The binder covers a mostly helical surface of an antibiotic biosynthesis monooxygenase from Hyphomicrobiales. Two stretches of the target and their adjoining loops form this surface, which mixes hydrophobic side chains with serines, histidines and acidic residues.

Target sequence: MAIKVVVQFKALKDRQEAFEAIMHSVSADLPGVSGCQGVEVLKDLDDACRFTLVESWENEAIHKAHIDGLIADGTWAMISGHLAEDPVSGYFQTL

The binder is an antibody Fv, with this starting sequence: VH: QVQLVESGGGVVRPGRSLRLSCAASGFPFKKVPMNWVRQAPGKGLEWVAYISVGSSSIYYRDSVKGRFTISRDDSKNTLYLQMNSLRTEDTAVYYCARFRVALTPDPESAEKAYVWGLGTTVTVSS VL: DIVMTQSPLSLSVTPGEPASISCRSSQSLEELGLDLLVDWYLQKPGHSPQLLIYLVSRRFSGVPDRFSGSGSGTEYTLKISRVEAEDVGVYYCMQNDFYTYTFGQGTKLEIK

Here is the predicted structure of the unmutated complex.
């Protein structure tokens, strides 16, 4: 069953430009990852450090495997180094 | 098939201008940042310029800033480098390139994210 | 700007023997949040550069397992466990901060 993943990020002020570049790469590259059906990357109109991603995936297990891969290769740690807060995320279905 | 093809190189005198073009195919050009890299004869690789998605951020190496202008036409899938006030030290093979960004962890995805053109030669001599 | 300094600039290697090339950054990439953003390229004579290693240690598609990469902080290394004649060329490290890119000076590898 297809699912949505909603992730909220808060970047460090001194990493905002670099983090925005990462968000552009997510928009371009995430749809090519196996099991990903699309992504919308949103930048907050009031806070340039806040971003929301709405991702579409074939199922929760495939998304968890994608995240495990990013953790295993160190990519998640690198992304997290740009953040002021732990990301907030959840799995959803479309009504 | 992913491909980058440069054109517009040539032989010019110092102080003149050239415009390089890079035709892209096989990937969503408008969704990725692009670069120019050059290599002087017998020398190493040297990054020249970067342009972001939507042309919102543009960066140059210090030695070309103010003389070179990178641009893109997303409707034509084409990257450009306008080179003004050319100097003999600008003599090089110029490559357009797509470089990997951090979110492509597997080899097959990386293959699409790292692309170099064949290069076009610029010679600046009096 | 970050400077990447390669060592050695030239290698002459007997076939079958190992080779090691290092790349040192002028600032700790780990402290800058950039420690995974090191790639290695090989440029064979007359050709465009070809990617060997990305994300410090990941082999690109089709690259033999005799090539490996490692590093952190200021020191990044490319190793070839057994050099073959086809490995001749100039090796470059490349670092990026998502906007600008820096190449090392290159290391020319030759066969004795």

Numbering runs sequentially along each chain and follows no antibody scheme. Every structure and every effect on binding described here is computed, not measured. Each trial is built on the best design so far, the incumbent, and compared with it.

Trial 1 pairs heavy-chain L103V in CDR-H3 with light-chain G33I in CDR-L1, and the variant is predicted to bind worse. One swap shortens a hydrophobic side chain, while the other puts a branched one in place of a flexible glycine. Neither this variant nor the starting design can be placed reliably on the target, so contacts cannot explain the result. The starting design remains the incumbent.

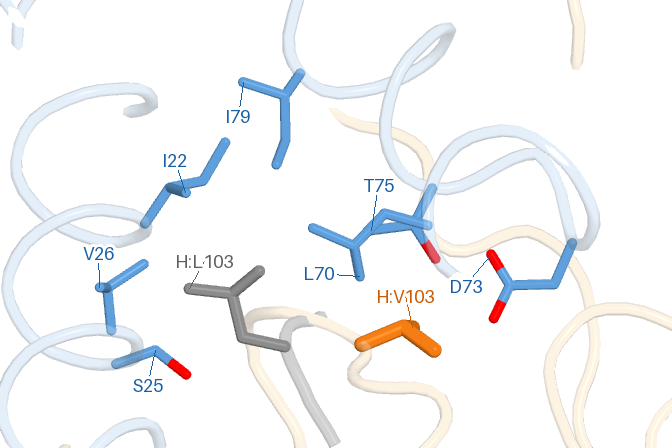
Heavy-chain L103V, with the old side chain in gray, the new one in orange, and target residues including I22, V26, L70 and T75 in blue. The close-ups each come from a single predicted structure, whose polar contacts are dashed; only those that persist from model to model count as bonds in the text.

Trial 2 combines light-chain G33Q with light-chain F98W in CDR-L3, and predicted binding is about the same. Adding a polar side chain to one loop and a larger aromatic ring to another still leaves the binding arrangement uncertain. The swaps could each be neutral or could offset one another, and neither is kept.

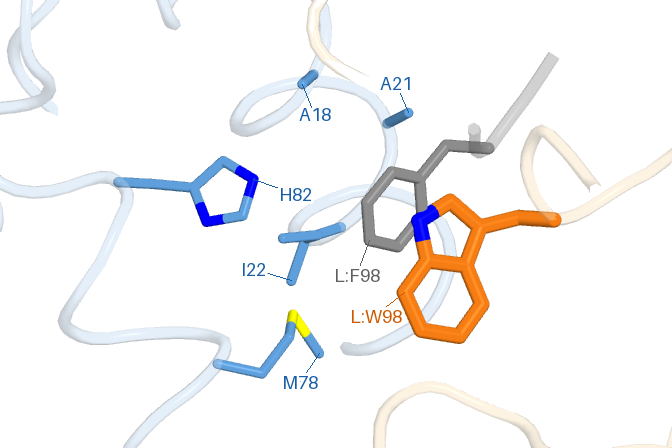
Light-chain F98W, shown with target A18, A21, I22, M78 and H82.

In trial 3, light-chain Y99I in CDR-L3 is predicted to improve binding. The Fv now has a well-defined position on the target, with the isoleucine resting against target E17. Although glutamate ends in a charge, the carbons leading to it offer some nonpolar surface. A compact aliphatic residue may fit there more easily than tyrosine, though there is no dependable picture of the tyrosine for comparison. This variant becomes the incumbent.

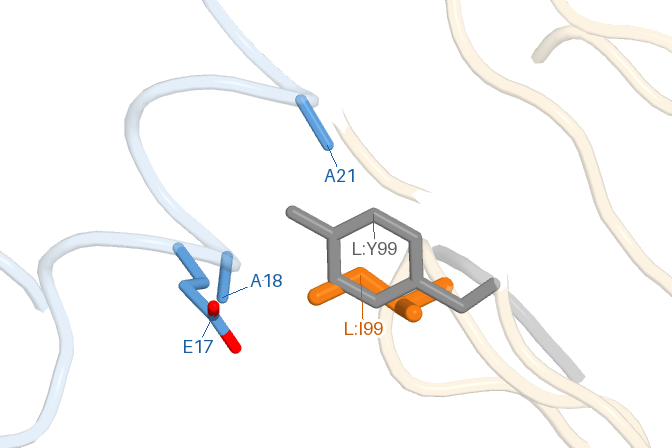
Light-chain Y99I beside target E17, A18 and A21.

Trial 4 makes light-chain D97I in the same loop, and the predicted effect is strongly negative. The aspartate only grazes target A18, yet with isoleucine in its place the complex becomes uncertain again. So slight a contact does not account for the loss. The aspartate may instead help hold CDR-L3 in shape, and it stays.

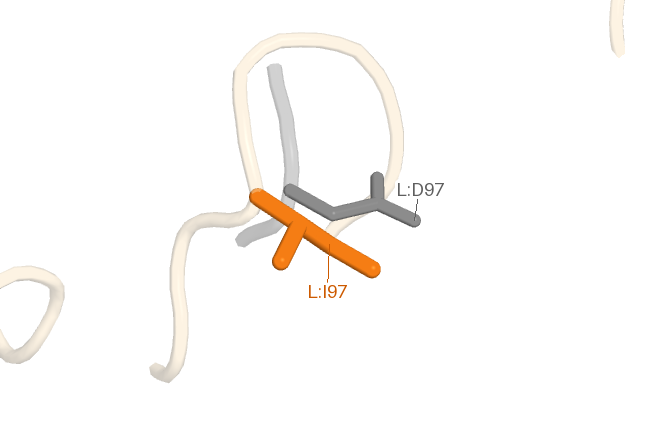
Light-chain D97I, with the variant laid onto the earlier design's pose and no target residue near enough to draw.

Trial 5 introduces heavy-chain P33D in CDR-H1 and heavy-chain R100N in CDR-H3. This design is predicted to bind far better. The proline has no consistent contact with the target, whereas the aspartate lies against target H24 and hydrogen-bonds to it, a natural pairing of carboxylate and imidazole. At heavy-chain position 100, the arginine's packing against target S25 and A28 and its salt bridge to target D29 give way to a hydrogen bond from asparagine to target S25.

Elsewhere, heavy-chain L103 gains contact with target L70, and light-chain R58 hydrogen-bonds to target T75. Short, well-placed polar groups may suit this helix better than a long charged one, but the share due to each swap is unknown. Both are carried forward.

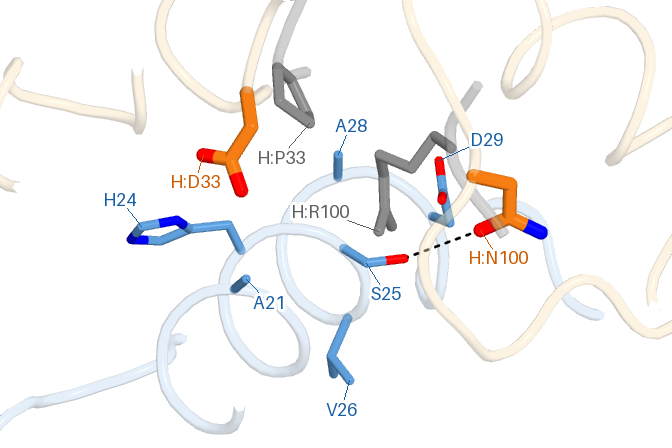
Heavy-chain P33D and R100N, with target residues including H24, S25, A28 and D29.

With light-chain I99S, trial 6 is predicted to bind far worse. Serine loses the isoleucine's packing against target E17 and finds no lasting replacement. The heavy chain is affected too: its S57 loses a hydrogen bond to target E17, and its D33 stops packing against target H24. Together with trial 3, this suggests that a medium-sized hydrophobic side chain here helps seat both chains. Isoleucine is retained.

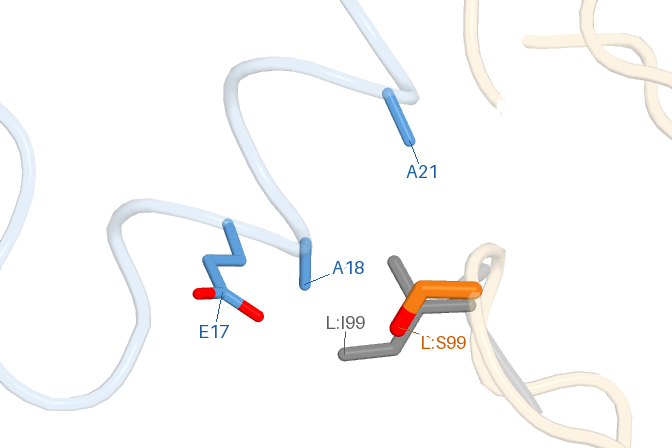
Light-chain I99S, shown with target E17, A18 and A21.

Trial 7, light-chain F98L, leaves predicted binding essentially unchanged. Phenylalanine sits against target A18, I22, M78 and H82, and leucine keeps all of these except M78. Heavy-chain L103 moves from target L70 to S25, while target R15 trades a backbone hydrogen bond with light-chain L32 for a salt bridge with light-chain D97. The patch appears to accept either an aromatic or an aliphatic side chain. The incumbent keeps phenylalanine.

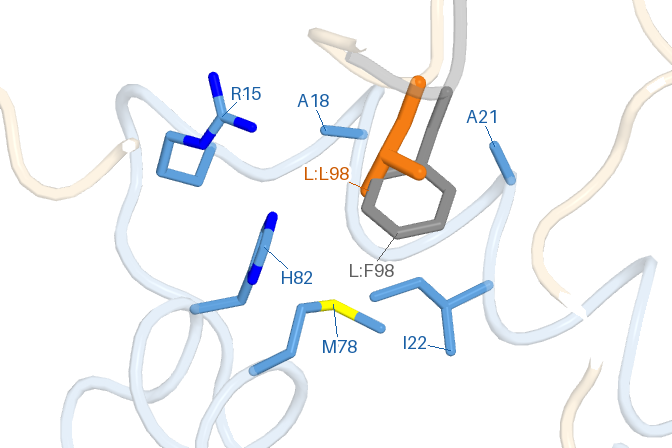
Light-chain F98L among target R15, A18, A21, I22, M78 and H82.

Trial 8 makes heavy-chain Y59R in CDR-H2, with a neutral predicted effect. Tyrosine both lies against target E17 and hydrogen-bonds to it, while arginine forms a salt bridge there. Heavy-chain N100 gains a hydrogen bond to target D29 and heavy-chain T104 reaches target V33, but heavy-chain L103 leaves target L70. The charge pair seems to be an even trade, perhaps because charged groups must shed water to meet. Tyrosine stays.

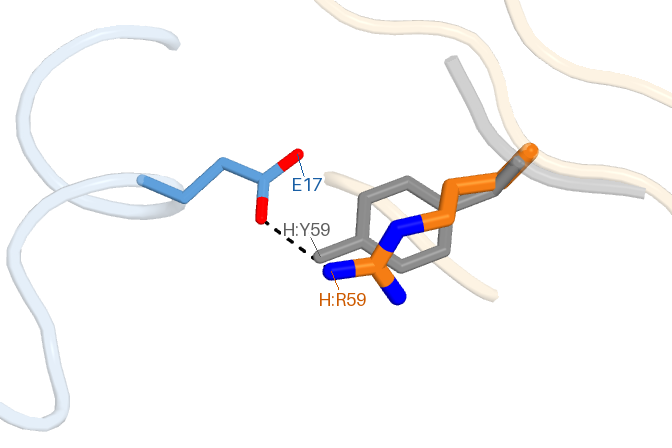
Heavy-chain Y59R next to target E17.

In trial 9, heavy-chain S109V in CDR-H3 is predicted to improve binding. Serine only brushes target G32, whereas valine settles against target D29, G32 and V33, where the helix gives way to a loop. Glycine leaves the backbone exposed, and a small branched side chain plausibly covers that shallow surface well.

The rest of CDR-H3 adjusts, which may also contribute. Heavy-chain V101 gains a backbone hydrogen bond to target S25, and heavy-chain L103 exchanges target V26 and L70 for I22 and T75. The valine joins the incumbent.

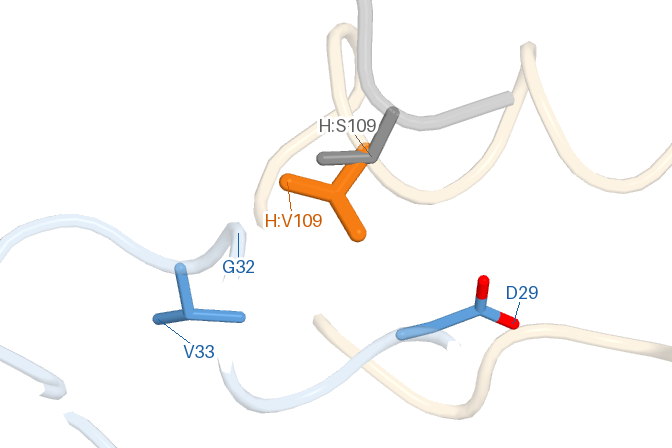
Heavy-chain S109V with target D29, G32 and V33.

Trial 10 tests light-chain R58K in CDR-L2, and the variant is predicted to bind about as well as the incumbent. Lysine preserves the packing and the salt bridge with target D73 but lacks arginine's hydrogen bond to target T75. That hydrogen bond therefore looks dispensable while a positive charge still faces the aspartate. The swap is not adopted.

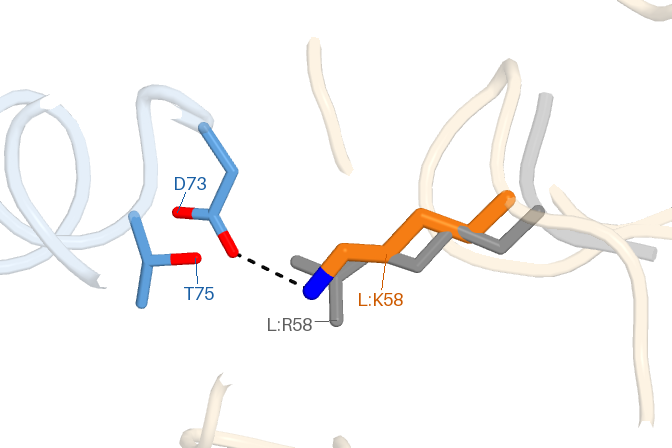
Light-chain R58K beside target D73 and T75.

For trial 11, heavy-chain S52D in CDR-H2, the predicted effect is negative. Serine scarcely reaches target H24, and the new aspartate hydrogen-bonds to it. However, heavy-chain D33 loses both its hydrogen bond and its packing with that histidine. The two carboxylates probably compete for the same partner and may repel each other, so the new bond displaces a fuller interaction. Serine is kept.

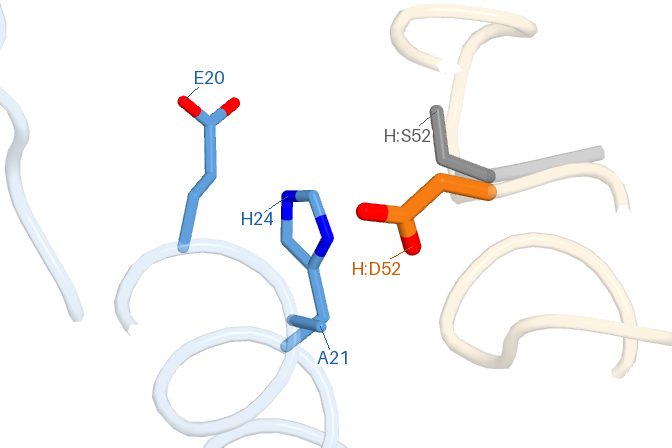
Heavy-chain S52D, shown with target E20, A21 and H24.

Trial 12 makes heavy-chain D106L in CDR-H3, and predicted binding hardly moves. The aspartate skims target V33 and S34, while leucine lies against target V33 and L70, and the Fv shifts on the surface. The backbone hydrogen bond to target S25 passes from heavy-chain V101 to A102, and heavy-chain L103 leaves target I22 and T75 for D29 and L30. The rearrangement may cancel any benefit from the added hydrophobic contact. The incumbent stands.

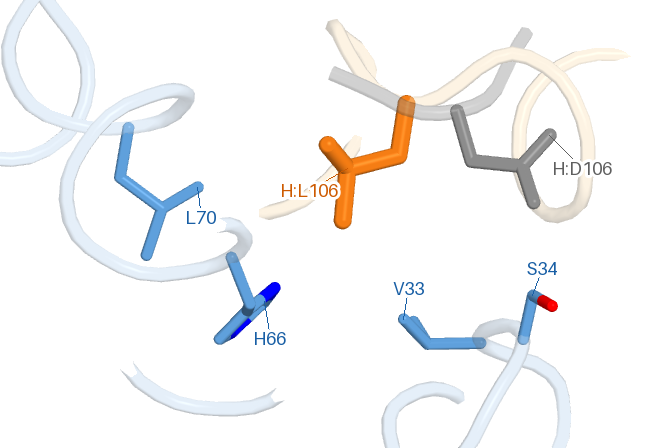
Heavy-chain D106L with target V33, S34, H66 and L70.

Trial 13 applies light-chain D97I to the current incumbent, where it is predicted to impair binding severely. The aspartate's faint contact with target A18 disappears, and isoleucine makes no stable contact of its own. Light-chain R58 gains a hydrogen bond to the backbone of target D73 and light-chain F98 reaches target A21, while heavy-chain V101 loses its backbone hydrogen bond to target S25. These changes hardly explain so large a drop. Seeing it in two backgrounds strengthens the case for a structural role for the aspartate, which remains.

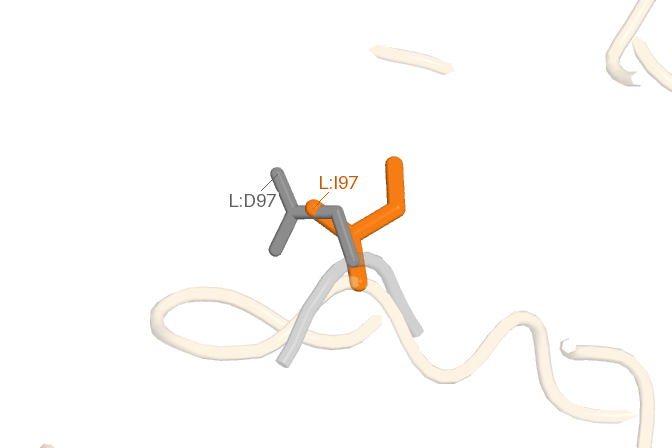
Light-chain D97I, with no target residue close enough to be shown.

Heavy-chain Y50S, in CDR-H2, is the swap in trial 14, and the variant is predicted to bind worse. Tyrosine makes only marginal contact with target A21, and serine has no persistent contact. Other residues lose more: heavy-chain D33 no longer packs against target H24, and target E17 loses its hydrogen bond from heavy-chain S57 and its packing with heavy-chain Y59. The ring likely braces these residues, and it is retained.

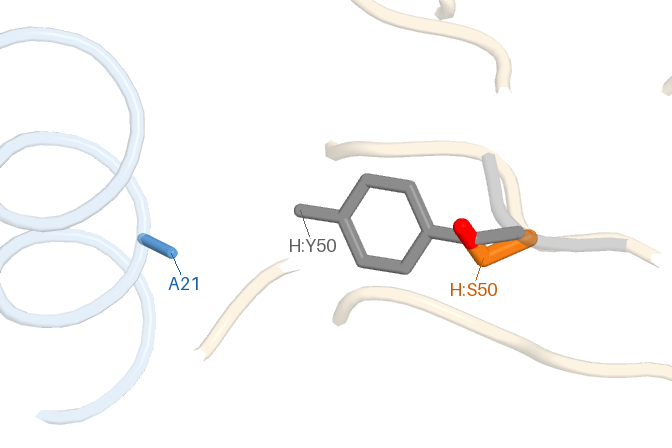
Heavy-chain Y50S near target A21.

Trial 15 makes light-chain L37F in CDR-L1, with a strongly negative predicted effect. Both side chains rest against target M78, but with phenylalanine here, light-chain F98 loses its own contact with that methionine. The same contact disappears harmlessly in trial 7, so it is unlikely to be the whole cause. The larger, rigid ring may crowd the surrounding loops. Leucine stays.

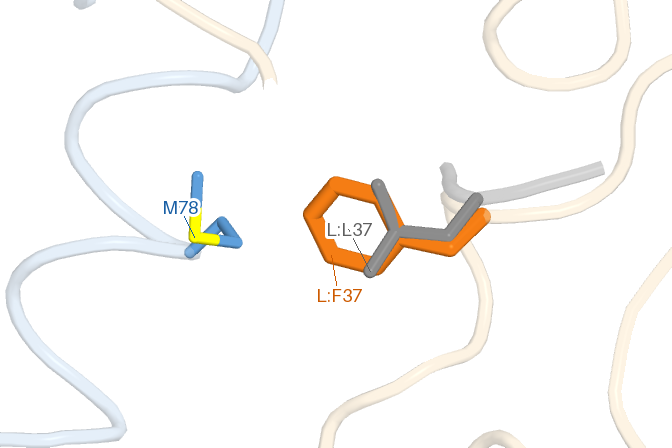
Light-chain L37F beside target M78.

Trial 16 combines heavy-chain K31H in CDR-H1 with heavy-chain L103W, and the pair is predicted to impair binding. Histidine preserves the lysine's contact with target A28. Tryptophan keeps target T75 and reaches M78 but gives up I22 and I79, and heavy-chain P105 comes away from target G69. Excess bulk in CDR-H3 is a reasonable suspect, although removing the lysine's charge could also matter. Neither swap is kept.

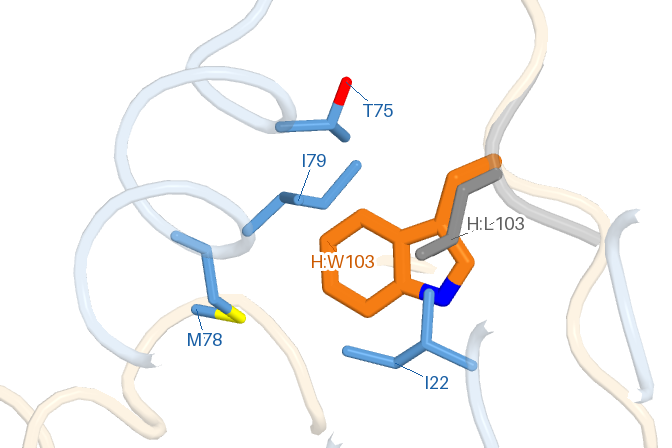
Heavy-chain L103W among target I22, T75, M78 and I79.

Trial 17 combines heavy-chain N100G and A102I, both in CDR-H3, and the design is predicted to bind better. In the incumbent, the asparagine only brushes target S25 and D29, and glycine keeps a faint contact with S25. The alanine lies against target D29, whereas isoleucine merely grazes target T75.

The new packing comes from their neighbors. Heavy-chain V101 closes against target S25, and heavy-chain L103 moves to target V26 from I22, T75 and I79. The benefit probably reflects a reshaped loop, perhaps helped by glycine's backbone freedom, but neither swap is tested alone. Both are adopted.

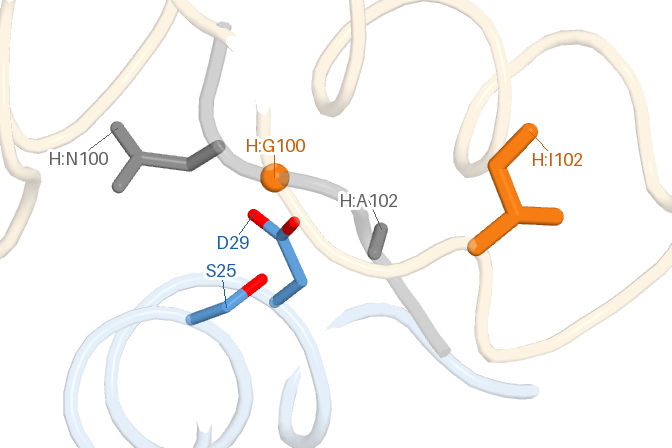
Heavy-chain N100G and A102I, shown with target S25 and D29.

The best design overall is the one from trial 17, which is predicted to bind far better than the start and has a confidently modelled interface. It carries light-chain Y99I and heavy-chain P33D, R100G (by way of asparagine), A102I and S109V.

Final sequence: VH: QVQLVESGGGVVRPGRSLRLSCAASGFPFKKVDMNWVRQAPGKGLEWVAYISVGSSSIYYRDSVKGRFTISRDDSKNTLYLQMNSLRTEDTAVYYCARFGVILTPDPEVAEKAYVWGLGTTVTVSS VL: DIVMTQSPLSLSVTPGEPASISCRSSQSLEELGLDLLVDWYLQKPGHSPQLLIYLVSRRFSGVPDRFSGSGSGTEYTLKISRVEAEDVGVYYCMQNDFITYTFGQGTKLEIK

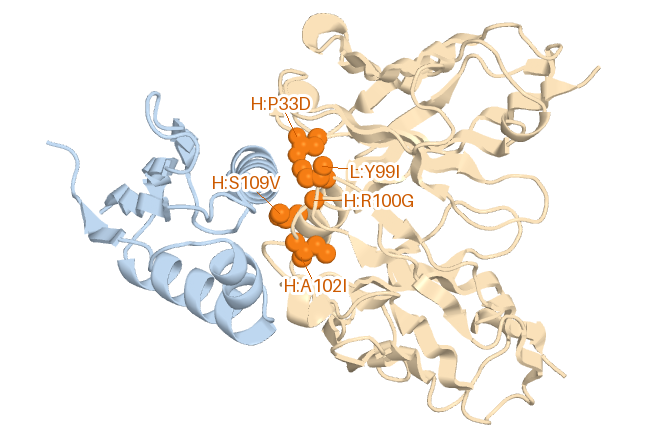
The whole final complex, with the target in pale blue, the binder in pale orange, and side chains that differ from the start as orange spheres.

Against this target, the predictions favor hydrophobic side chains of moderate size over the nonpolar surface. Light-chain L36, L37, L55 and F98 and heavy-chain V101 gather around target M78, and the last two also cover target I22. Light-chain position 98 accepts leucine as well as phenylalanine. Light-chain position 99, against target E17 and A18, favors isoleucine over tyrosine or serine. Heavy-chain L103 covers target V26, D29 and L30, while valine is preferred to serine at heavy-chain position 109, beside target G32. Heavy-chain G100 and I102 are best kept as a pair.

The polar target residues call for matched partners. Heavy-chain D33 serves target H24, heavy-chain S57 and Y59 hydrogen-bond to target E17, and heavy-chain R98 engages target S25 and D29. Arginine can stand in at heavy-chain position 59, and either arginine or lysine at light-chain position 58 can face target D73.

The predictions argue against a second acid aimed at target H24, against phenylalanine at light-chain position 37, and, less certainly because the swaps are paired, against valine or tryptophan at heavy-chain position 103. They also favor preserving light-chain D97 and heavy-chain Y50, whose tested replacements cost predicted binding even though neither residue makes much contact with the target.